Binding a nanobody to the copper chaperone CopZ

A surface made of short helices and loops poses a mixed chemical problem: a binder has to cover nonpolar side chains while giving the polar groups among them partners to replace the water they lose. The site here, on the copper chaperone CopZ from Mycoplasmatota, set a pair of cysteines among histidine, serine, glycines and several hydrophobic residues. All structures and outcomes below were predicted by computation, and none was measured in an experiment.

Target sequence, possibly one domain of the protein: MKKAEYDVIGMHCVSCSMGINNILKKTKGVSEVNVELGSSKVFITYDENAVNDKLIVDQVARLGYKAVKSKEL

Starting nanobody: EVQLQASGGGLVQPGGSLRLSCAASGITSSRYVMSWYRQAPGKQREVVATIFIRGITFYQDSVEGRFTISRDMAKNTVYLQMNSLKPEDTAVYFCNAFTYGGGIQEYWGQGTQVTVSS

Predicted complex (target, then binder):
Amino acid sequence: MKKAEYDVIGMHCVSCSMGINNILKKTKGVSEVNVELGSSKVFITYDENAVNDKLIVDQVARLGYKAVKSKEL
Amino acid sequence: EVQLQASGGGLVQPGGSLRLSCAASGITSSRYVMSWYRQAPGKQREVVATIFIRGITFYQDSVEGRFTISRDMAKNTVYLQMNSLKPEDTAVYFCNAFTYGGGIQEYWGQGTQVTVSS
Repeated sequence: MKKAEYDVIGMHCVSCSMGINNILKKTKGVSEVNVELGSSKVFITYDENAVNDKLIVDQVARLGYKAVKSKEL
Repeated sequence: EVQLQASGGGLVQPGGSLRLSCAASGITSSRYVMSWYRQAPGKQREVVATIFIRGITFYQDSVEGRFTISRDMAKNTVYLQMNSLKPEDTAVYFCNAFTYGGGIQEYWGQGTQVTVSS
């Protein structure tokens, strides 16, 4: 299991953050999601054998937002 | 000037249906997120349903399977179809929009009362 932090560009509303949380929690290999609306950040815990950065970015893009990895934790 | 006009509220019996409409005027961008919120007496306003820029939808757990959010892009109008209504759905319902044109702007409509009672 690895942890990562992403900046989510466009996430400025409560419903935005709830959508991000929902779509990432449904992603196979993601075990935990924590969304911080005030900072526009999302923290994820995932299986590095099932999940990569591209998959996370692609899931967030389905809602119309852009995820940019800020650091590996 | 962007304005959101919500309508379609009313009094219904438990198990009944209502359809709320939120017409947006003055929107100049095709990139917007629209949501329905509700506020019951003595409670904080909460998200009920959202339709995102690319059309993916999100629902609060308590309404999933009973409520459907939909959008007519030609009319810039969002609907909330509410089926199998329960007394706990009683609230003032508000529509909300975030637009992503030349900047990010938030808009609120006036509330419409929904009352579910025998």

Residues are numbered sequentially along each chain, without an antibody scheme. In the starting model, the binder's CDR2 lay against the target's helices, at Ser15 to Asn22 and Ala61 to Leu63, while CDR3 met the loop bearing Gly10, His12 and Cys13. Target Ser15 formed a hydrogen bond with Ser35 of CDR1 and touched binder Val47 and Thr50. Each mutant was made from, and compared with, the best design so far, called the reference.

The first mutant combined Phe52→Met, Ile53→Gln and Phe58→Val in CDR2. On the target, Phe52 had covered Ser15, Cys16, Gly19, Leu63 and Tyr65, Ile53 had grazed Leu63 and Gly64, and Phe58 had rested on Met18 and Asn22. Predicted binding was about the same, and the reference stayed. Met52 lost target Ser15 and Cys16, Gln53 hydrogen-bonded to the Gly64 backbone, and Val58 added Gly19. Gains and losses may have cancelled.

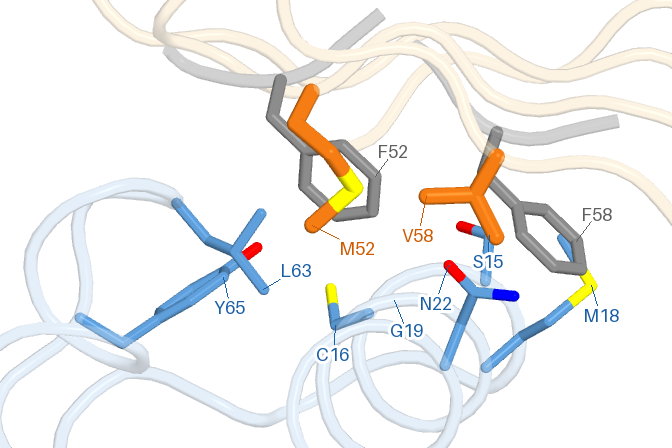
Phe52→Met and Phe58→Val, with old side chains in gray, new ones in orange and target residues, including Ser15, Met18 and Tyr65, in blue. Here and below, any dashes link polar atoms that lie close in one sampled model; a bond that most other predictions lack is treated as absent in the text.

Phe52→Tyr was paired with Tyr100→Gln, changing the ring that spanned both target helices and a CDR3 residue bonded to the backbone of target Gly10. Predicted binding was stronger, and this mutant became the reference. Tyr52 kept most of the packing and hydrogen-bonded to the backbone of target Ser15 and Gly19. Gln100 bonded to the target's Leu63 backbone and lay against Gly64 and Tyr65. A hydroxyl that satisfied covered backbone plausibly helped, though neither mutation was tested alone.

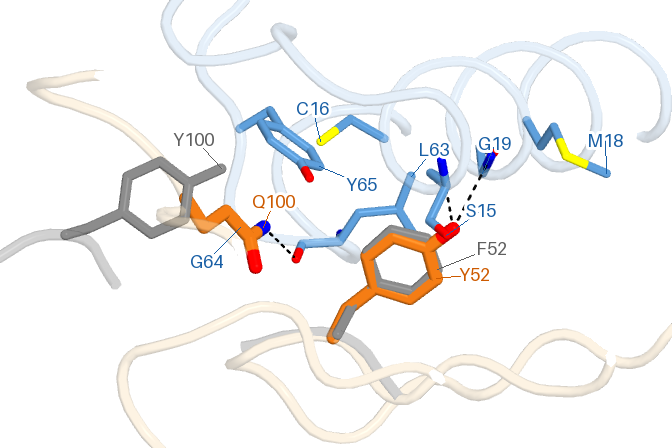
Phe52→Tyr and Tyr100→Gln beside target Ser15, Gly19, Leu63, Gly64 and Tyr65.

Ile53→Val and Phe98→Asp altered a contact with target Gly64 and a CDR3 ring lying on target His12 and Cys13. The mutant was inferior by the score. No reliable binding pose emerged, so the cause was uncertain, but a short carboxylate would be expected to cover that loop poorly and be costly to bury.

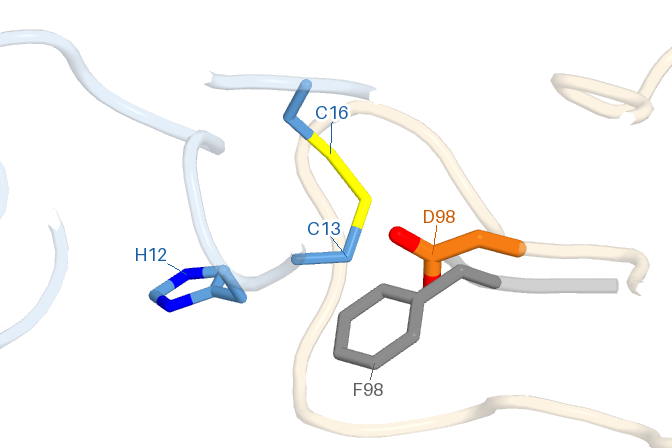
Phe98→Asp near target His12, Cys13 and Cys16.

Tyr52→Glu and Phe58→Gly replaced the ring bonded to target Ser15 and Gly19 and the ring on target Met18 and Asn22. Predicted binding weakened, and the binder could not be placed with confidence. Removing both rings probably took away too much of the surface that met the helices.

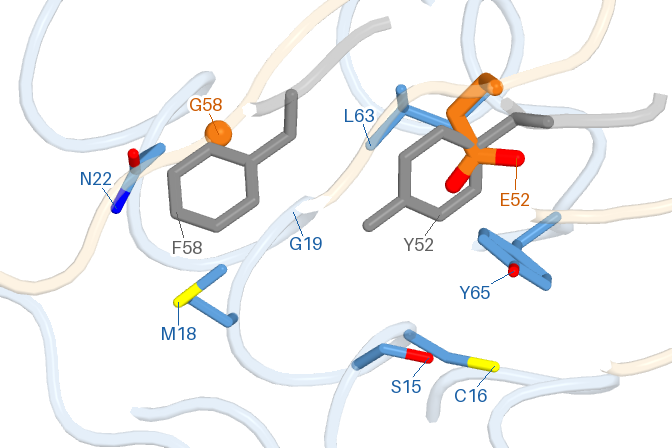
Tyr52→Glu and Phe58→Gly with target Ser15, Met18, Gly19, Asn22 and Leu63.

Phe58→Leu and Phe98→Leu exchanged the phenylalanines on target Met18 and Asn22 and on target His12 and Cys13. By the score this pair was inferior, and its pose was uncertain. Leucine is hydrophobic but lacks a flat face. Since an earlier mutant had tolerated valine at 58, position 98 was the likelier source of trouble.

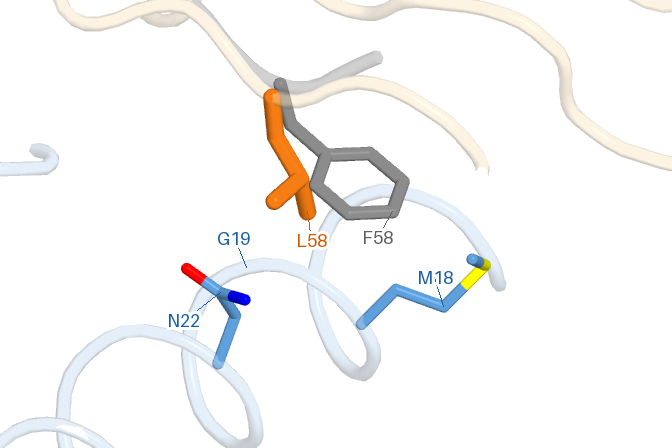
Phe58→Leu beside target Met18, Gly19 and Asn22.

Arg54→Val, Gln100→Val and Gly103→Asn came together. Arg54 had bonded to the backbone of target Ala61 and lain along Arg62 to Gly64, Gln100 had bonded to that of Leu63, and Gly103 had brushed target His12. The result was weaker predicted binding. Val54 touched only target Arg62, Val100 kept Gly64 and Tyr65, and Asn103 found no lasting partner. Valine side chains cannot form hydrogen bonds, and losing those may explain the decline.

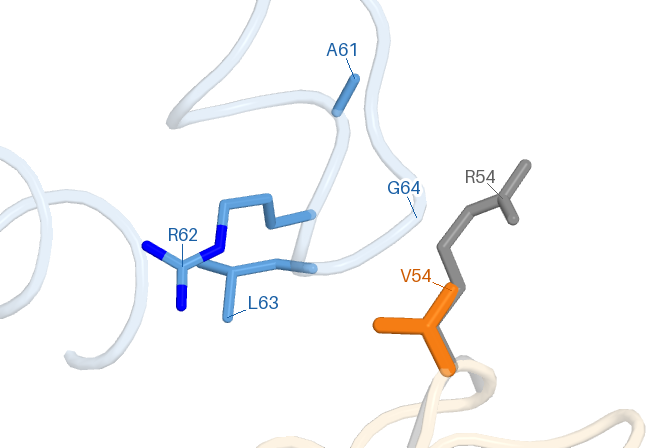
Arg54→Val alongside target Ala61, Arg62, Leu63 and Gly64.

Arg54→Lys and Ile56→Val changed the partner of target Ala61 and a side chain resting on target Arg62 and Leu63. Superior by the score, this mutant became the reference, adding both mutations to Tyr52 and Gln100. Lys54 kept the bond to the Ala61 backbone and the contact with Gly64, while Val56 touched only Leu63. The contacts shrank, so they did not explain the gain.

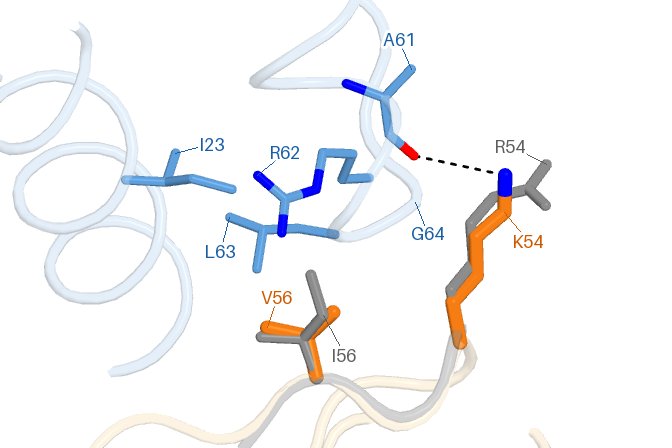
Arg54→Lys and Ile56→Val with target Ile23 and Ala61 to Gly64.

Thr57→Leu, Phe98→Tyr and Gln100→Phe followed. Thr57 had made no steady contact, Phe98 had covered target His12 and Cys13, and Gln100 had engaged target Leu63 to Tyr65. Predicted binding was weaker. Tyr98 gained hydrogen bonds to the target's backbone at Gly10 and His12 and reached Cys16, and Phe100 lay on Gly10 and Tyr65. However, the bond to Leu63 disappeared and binder Lys54 left target Gly64, losses that may have outweighed the gains.

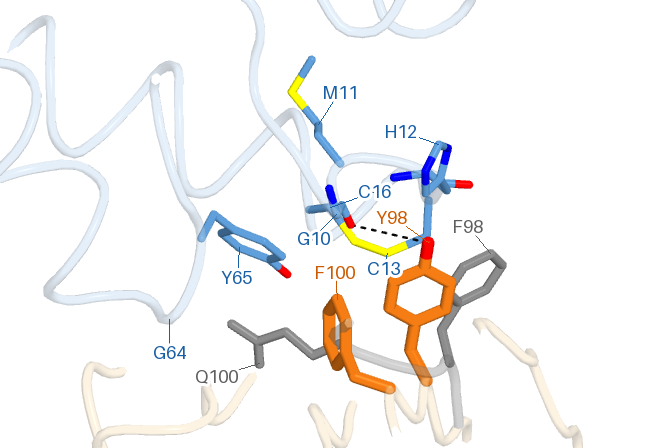
Phe98→Tyr and Gln100→Phe among target Gly10, His12, Cys13, Cys16 and Tyr65.

Phe98→Tyr and Gln100→Phe, at the same loop contacts, were next joined by Gln105→Arg, at a position with no stable target partner. This combination was far inferior by the score. Tyr98 touched only target Cys13, Phe100 made glancing contacts, and Arg105 stayed unengaged. Binder Phe58 moved from target Met18 to Gly19 and Leu63, while binder Val47 lost Ser15 and Lys54 lost its bond to Ala61. Such scattered changes suggested that the whole binder had shifted.

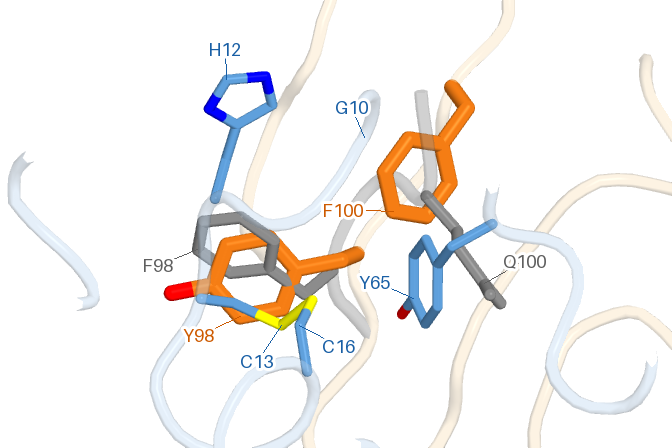
Gln100→Phe and Phe98→Tyr near target Gly10, Cys13 and Tyr65, with the old binder laid onto the new pose.

Lys54→Ser and Phe58→Arg replaced the residue bonded to target Ala61 and the ring on target Met18 and Asn22. Predicted binding was much weaker, with no dependable pose. Serine may have been too short to reach the backbone, and arginine would have brought a charge beside the nonpolar methionine.

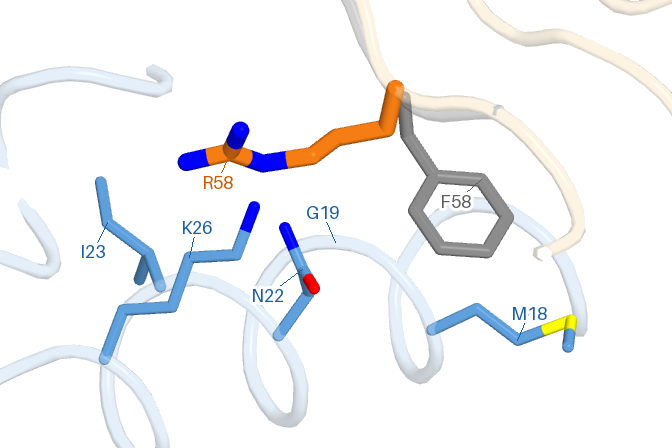
Phe58→Arg near target Met18, Asn22 and Lys26, with the mutant laid onto the earlier design's pose.

In CDR1, Val33→Tyr and Ser35→His changed a residue that skimmed target Ser15 and Tyr65 and one hydrogen-bonded to Ser15. The mutant proved far inferior by the score, and its placement was unresolved. Both new side chains were bulkier and probably crowded the space around the target's serine.

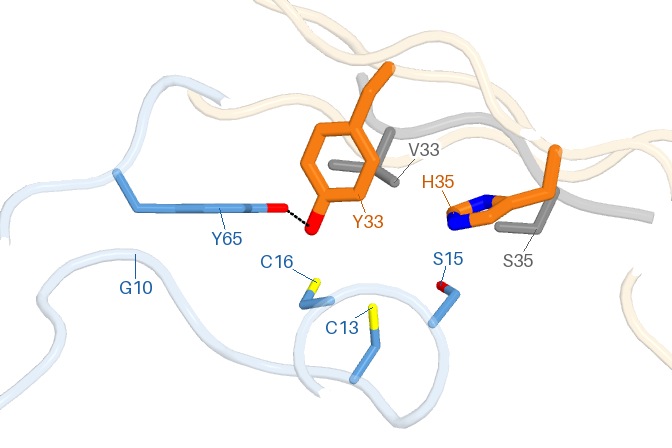
Val33→Tyr and Ser35→His with target Cys13, Ser15, Cys16 and Tyr65.

Thr50→Ser and Tyr52→Leu involved two other neighbours of target Ser15, the tyrosine also touching Gly19, Leu63 and Tyr65. Predicted binding became far weaker, and no trustworthy complex formed. Leucine could not supply the tyrosine's hydrogen bonds, and losing the threonine's methyl may have loosened the fit further.

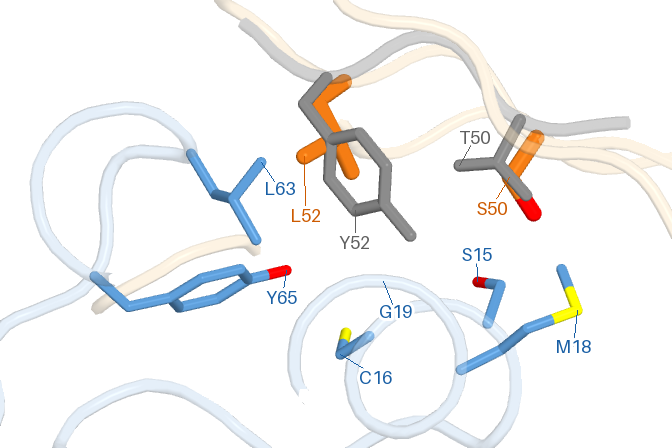
Tyr52→Leu and Thr50→Ser beside target Ser15, Gly19, Leu63 and Tyr65.

Phe98→Asn and Gln100→Arg swapped the CDR3 residues that covered target His12 and Cys13 and bonded to target Leu63. By the score, the mutant was greatly inferior. There was no reliable pose to inspect, but the result echoed the earlier mutants that lacked a ring at 98.

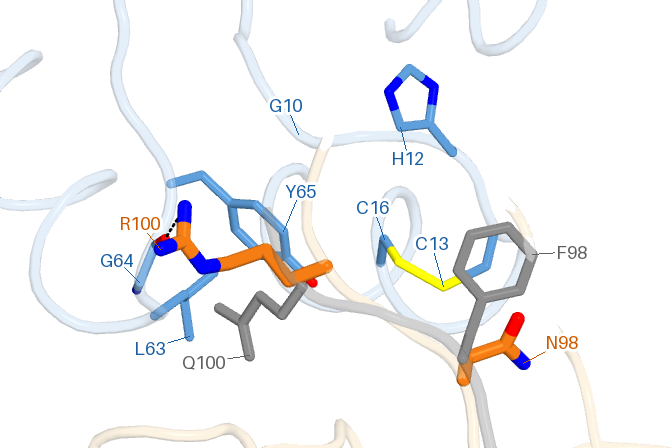
Gln100→Arg and Phe98→Asn with target His12, Cys13, Leu63 and Tyr65.

Ser35→Val and Tyr52→Leu replaced both binder residues that hydrogen-bonded to target Ser15. Much weaker predicted binding followed, and the pose was in doubt. Had the binder docked as before, the target's serine would probably have been covered without polar partners.

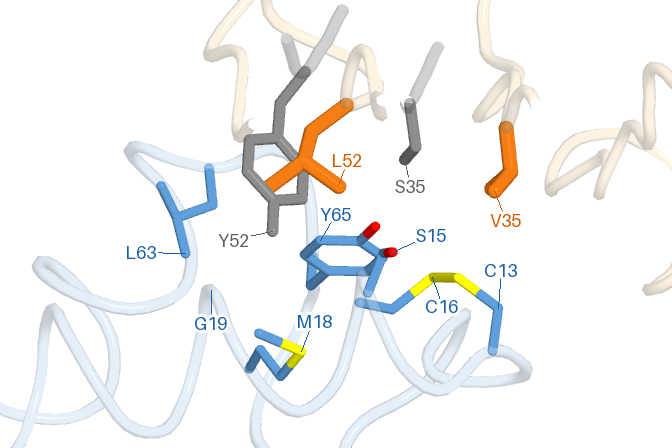
Tyr52→Leu and Ser35→Val around target Ser15, Cys16, Gly19 and Tyr65.

Ser35→Gln and Val56→Gln put amides at the contacts with target Ser15 and Leu63, respectively. This mutant was far inferior by the score and had no well-defined orientation. Glutamine can form hydrogen bonds, but it may have been too long for position 35 and too polar to sit against the leucine.

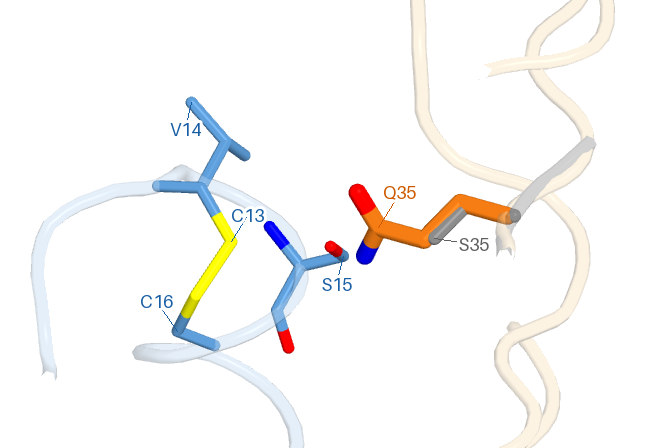
Ser35→Gln near target Cys13 to Cys16, with the mutant laid onto the earlier design's pose.

Tyr52→Trp and Val56→Ile changed the ring bonded to target Ser15 and Gly19 and the side chain on target Leu63. Predicted binding weakened sharply, leaving no convincing pose. Earlier references had accommodated Ile56, so suspicion fell on tryptophan, which is larger than tyrosine and lacks its hydroxyl.

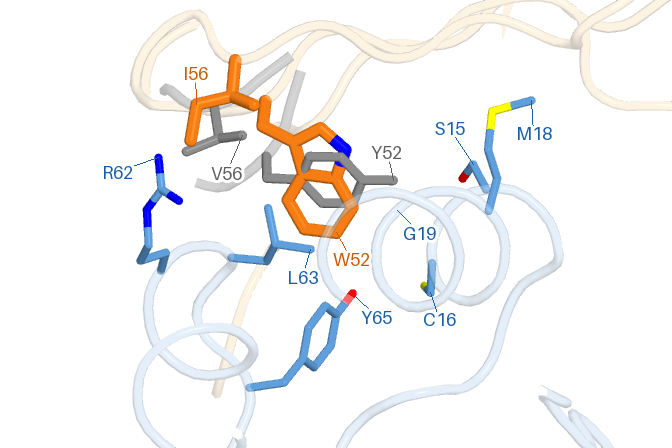
Tyr52→Trp and Val56→Ile beside target Ser15, Gly19, Arg62 and Leu63.

Phe98→Tyr and Ile104→Leu altered two residues on target His12, the first also touching Cys13. The pair was inferior by the score. Both new side chains kept those contacts, but Tyr98 formed no hydrogen bond. Binder Gln100 switched its bond from the target's Leu63 backbone to Gly10 and left Gly64, and binder Lys54 lost its bond to Ala61. A looser hold on that helix end was a possible cause.

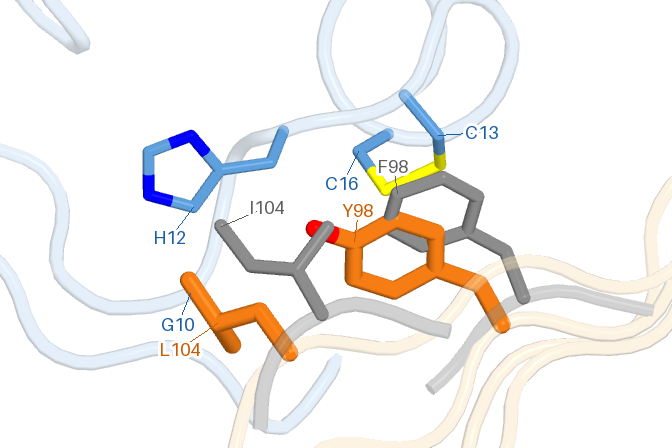
Phe98→Tyr and Ile104→Leu with target Gly10, His12, Cys13 and Cys16.

Phe98→Tyr and Gln100→Phe were also combined with Gly101→Leu. The first two positions had met target His12 and Cys13 and target Leu63 to Tyr65, while Gly101 had no regular partner. Predicted binding was far stronger, and the mutant became the reference. Tyr98 bonded to the target's Gly10 backbone and covered His12, Cys13 and Cys16, and Phe100 lay on Gly10 and Tyr65. Framework Tyr37 gained a bond to the target's Ser15 backbone, and binder Val56 reached Arg62, although Lys54 left Gly64. Leu101 made no steady contact, so its contacts could not explain why the same aromatic pair had fared poorly alongside Thr57→Leu or Gln105→Arg. Replacing a flexible glycine may have steadied CDR3 in a suitable shape, but Gly101→Leu was never tested alone.

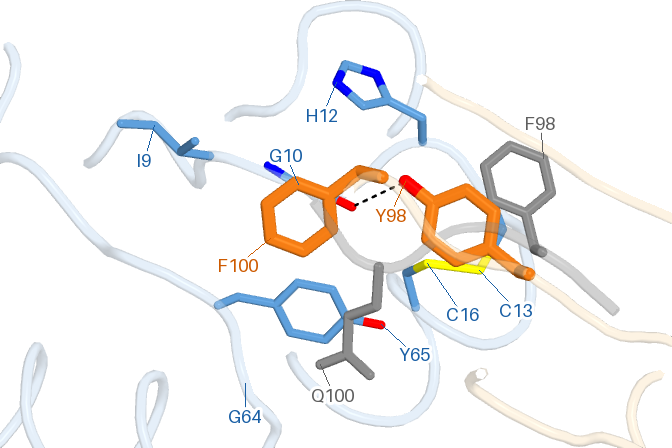
Phe98→Tyr and Gln100→Phe against target Gly10, His12, Cys13, Cys16 and Tyr65.

That mutant was the best design overall, with far stronger predicted binding than the start and a confidently modelled interface. It differed from the start by Phe52→Tyr, Arg54→Lys, Ile56→Val, Phe98→Tyr, Tyr100→Phe and Gly101→Leu.

Final sequence: EVQLQASGGGLVQPGGSLRLSCAASGITSSRYVMSWYRQAPGKQREVVATIYIKGVTFYQDSVEGRFTISRDMAKNTVYLQMNSLKPEDTAVYFCNAYTFLGGIQEYWGQGTQVTVSS

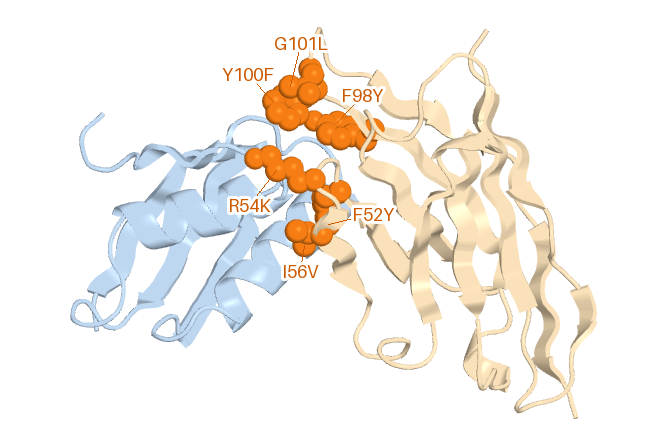
The whole final complex, with the target in pale blue, the binder in pale orange and side chains that differ from the start as orange spheres.

Taken together, the predictions favored a binder that combined close packing with hydrogen bonds to the target's backbone. Around target Ser15, they preferred small hydroxyl residues at binder positions 35 and 50, supported by framework Tyr37 and Val47, and a tyrosine at 52 that spanned both helices. The rest of CDR2 did best with lysine at 54 reaching the backbone of target Ala61, a compact hydrophobic residue at 56 on Leu63, and phenylalanine at 58 on Met18 and Asn22. In CDR3, they favored an aromatic ring at 98 over the target's histidine and cysteines, with binder Ile104 also on His12. Tyr98 with Phe100 came out ahead only in the company of Leu101, so those three are best treated as a set.

The predictions disfavored mutants with added bulk at 33 and 35, leucine, glutamate or tryptophan at 52, short side chains at 54, glycine or arginine at 58, or no ring at 98. Each of these came with other mutations, so they are patterns to avoid, and their individual costs remain unknown.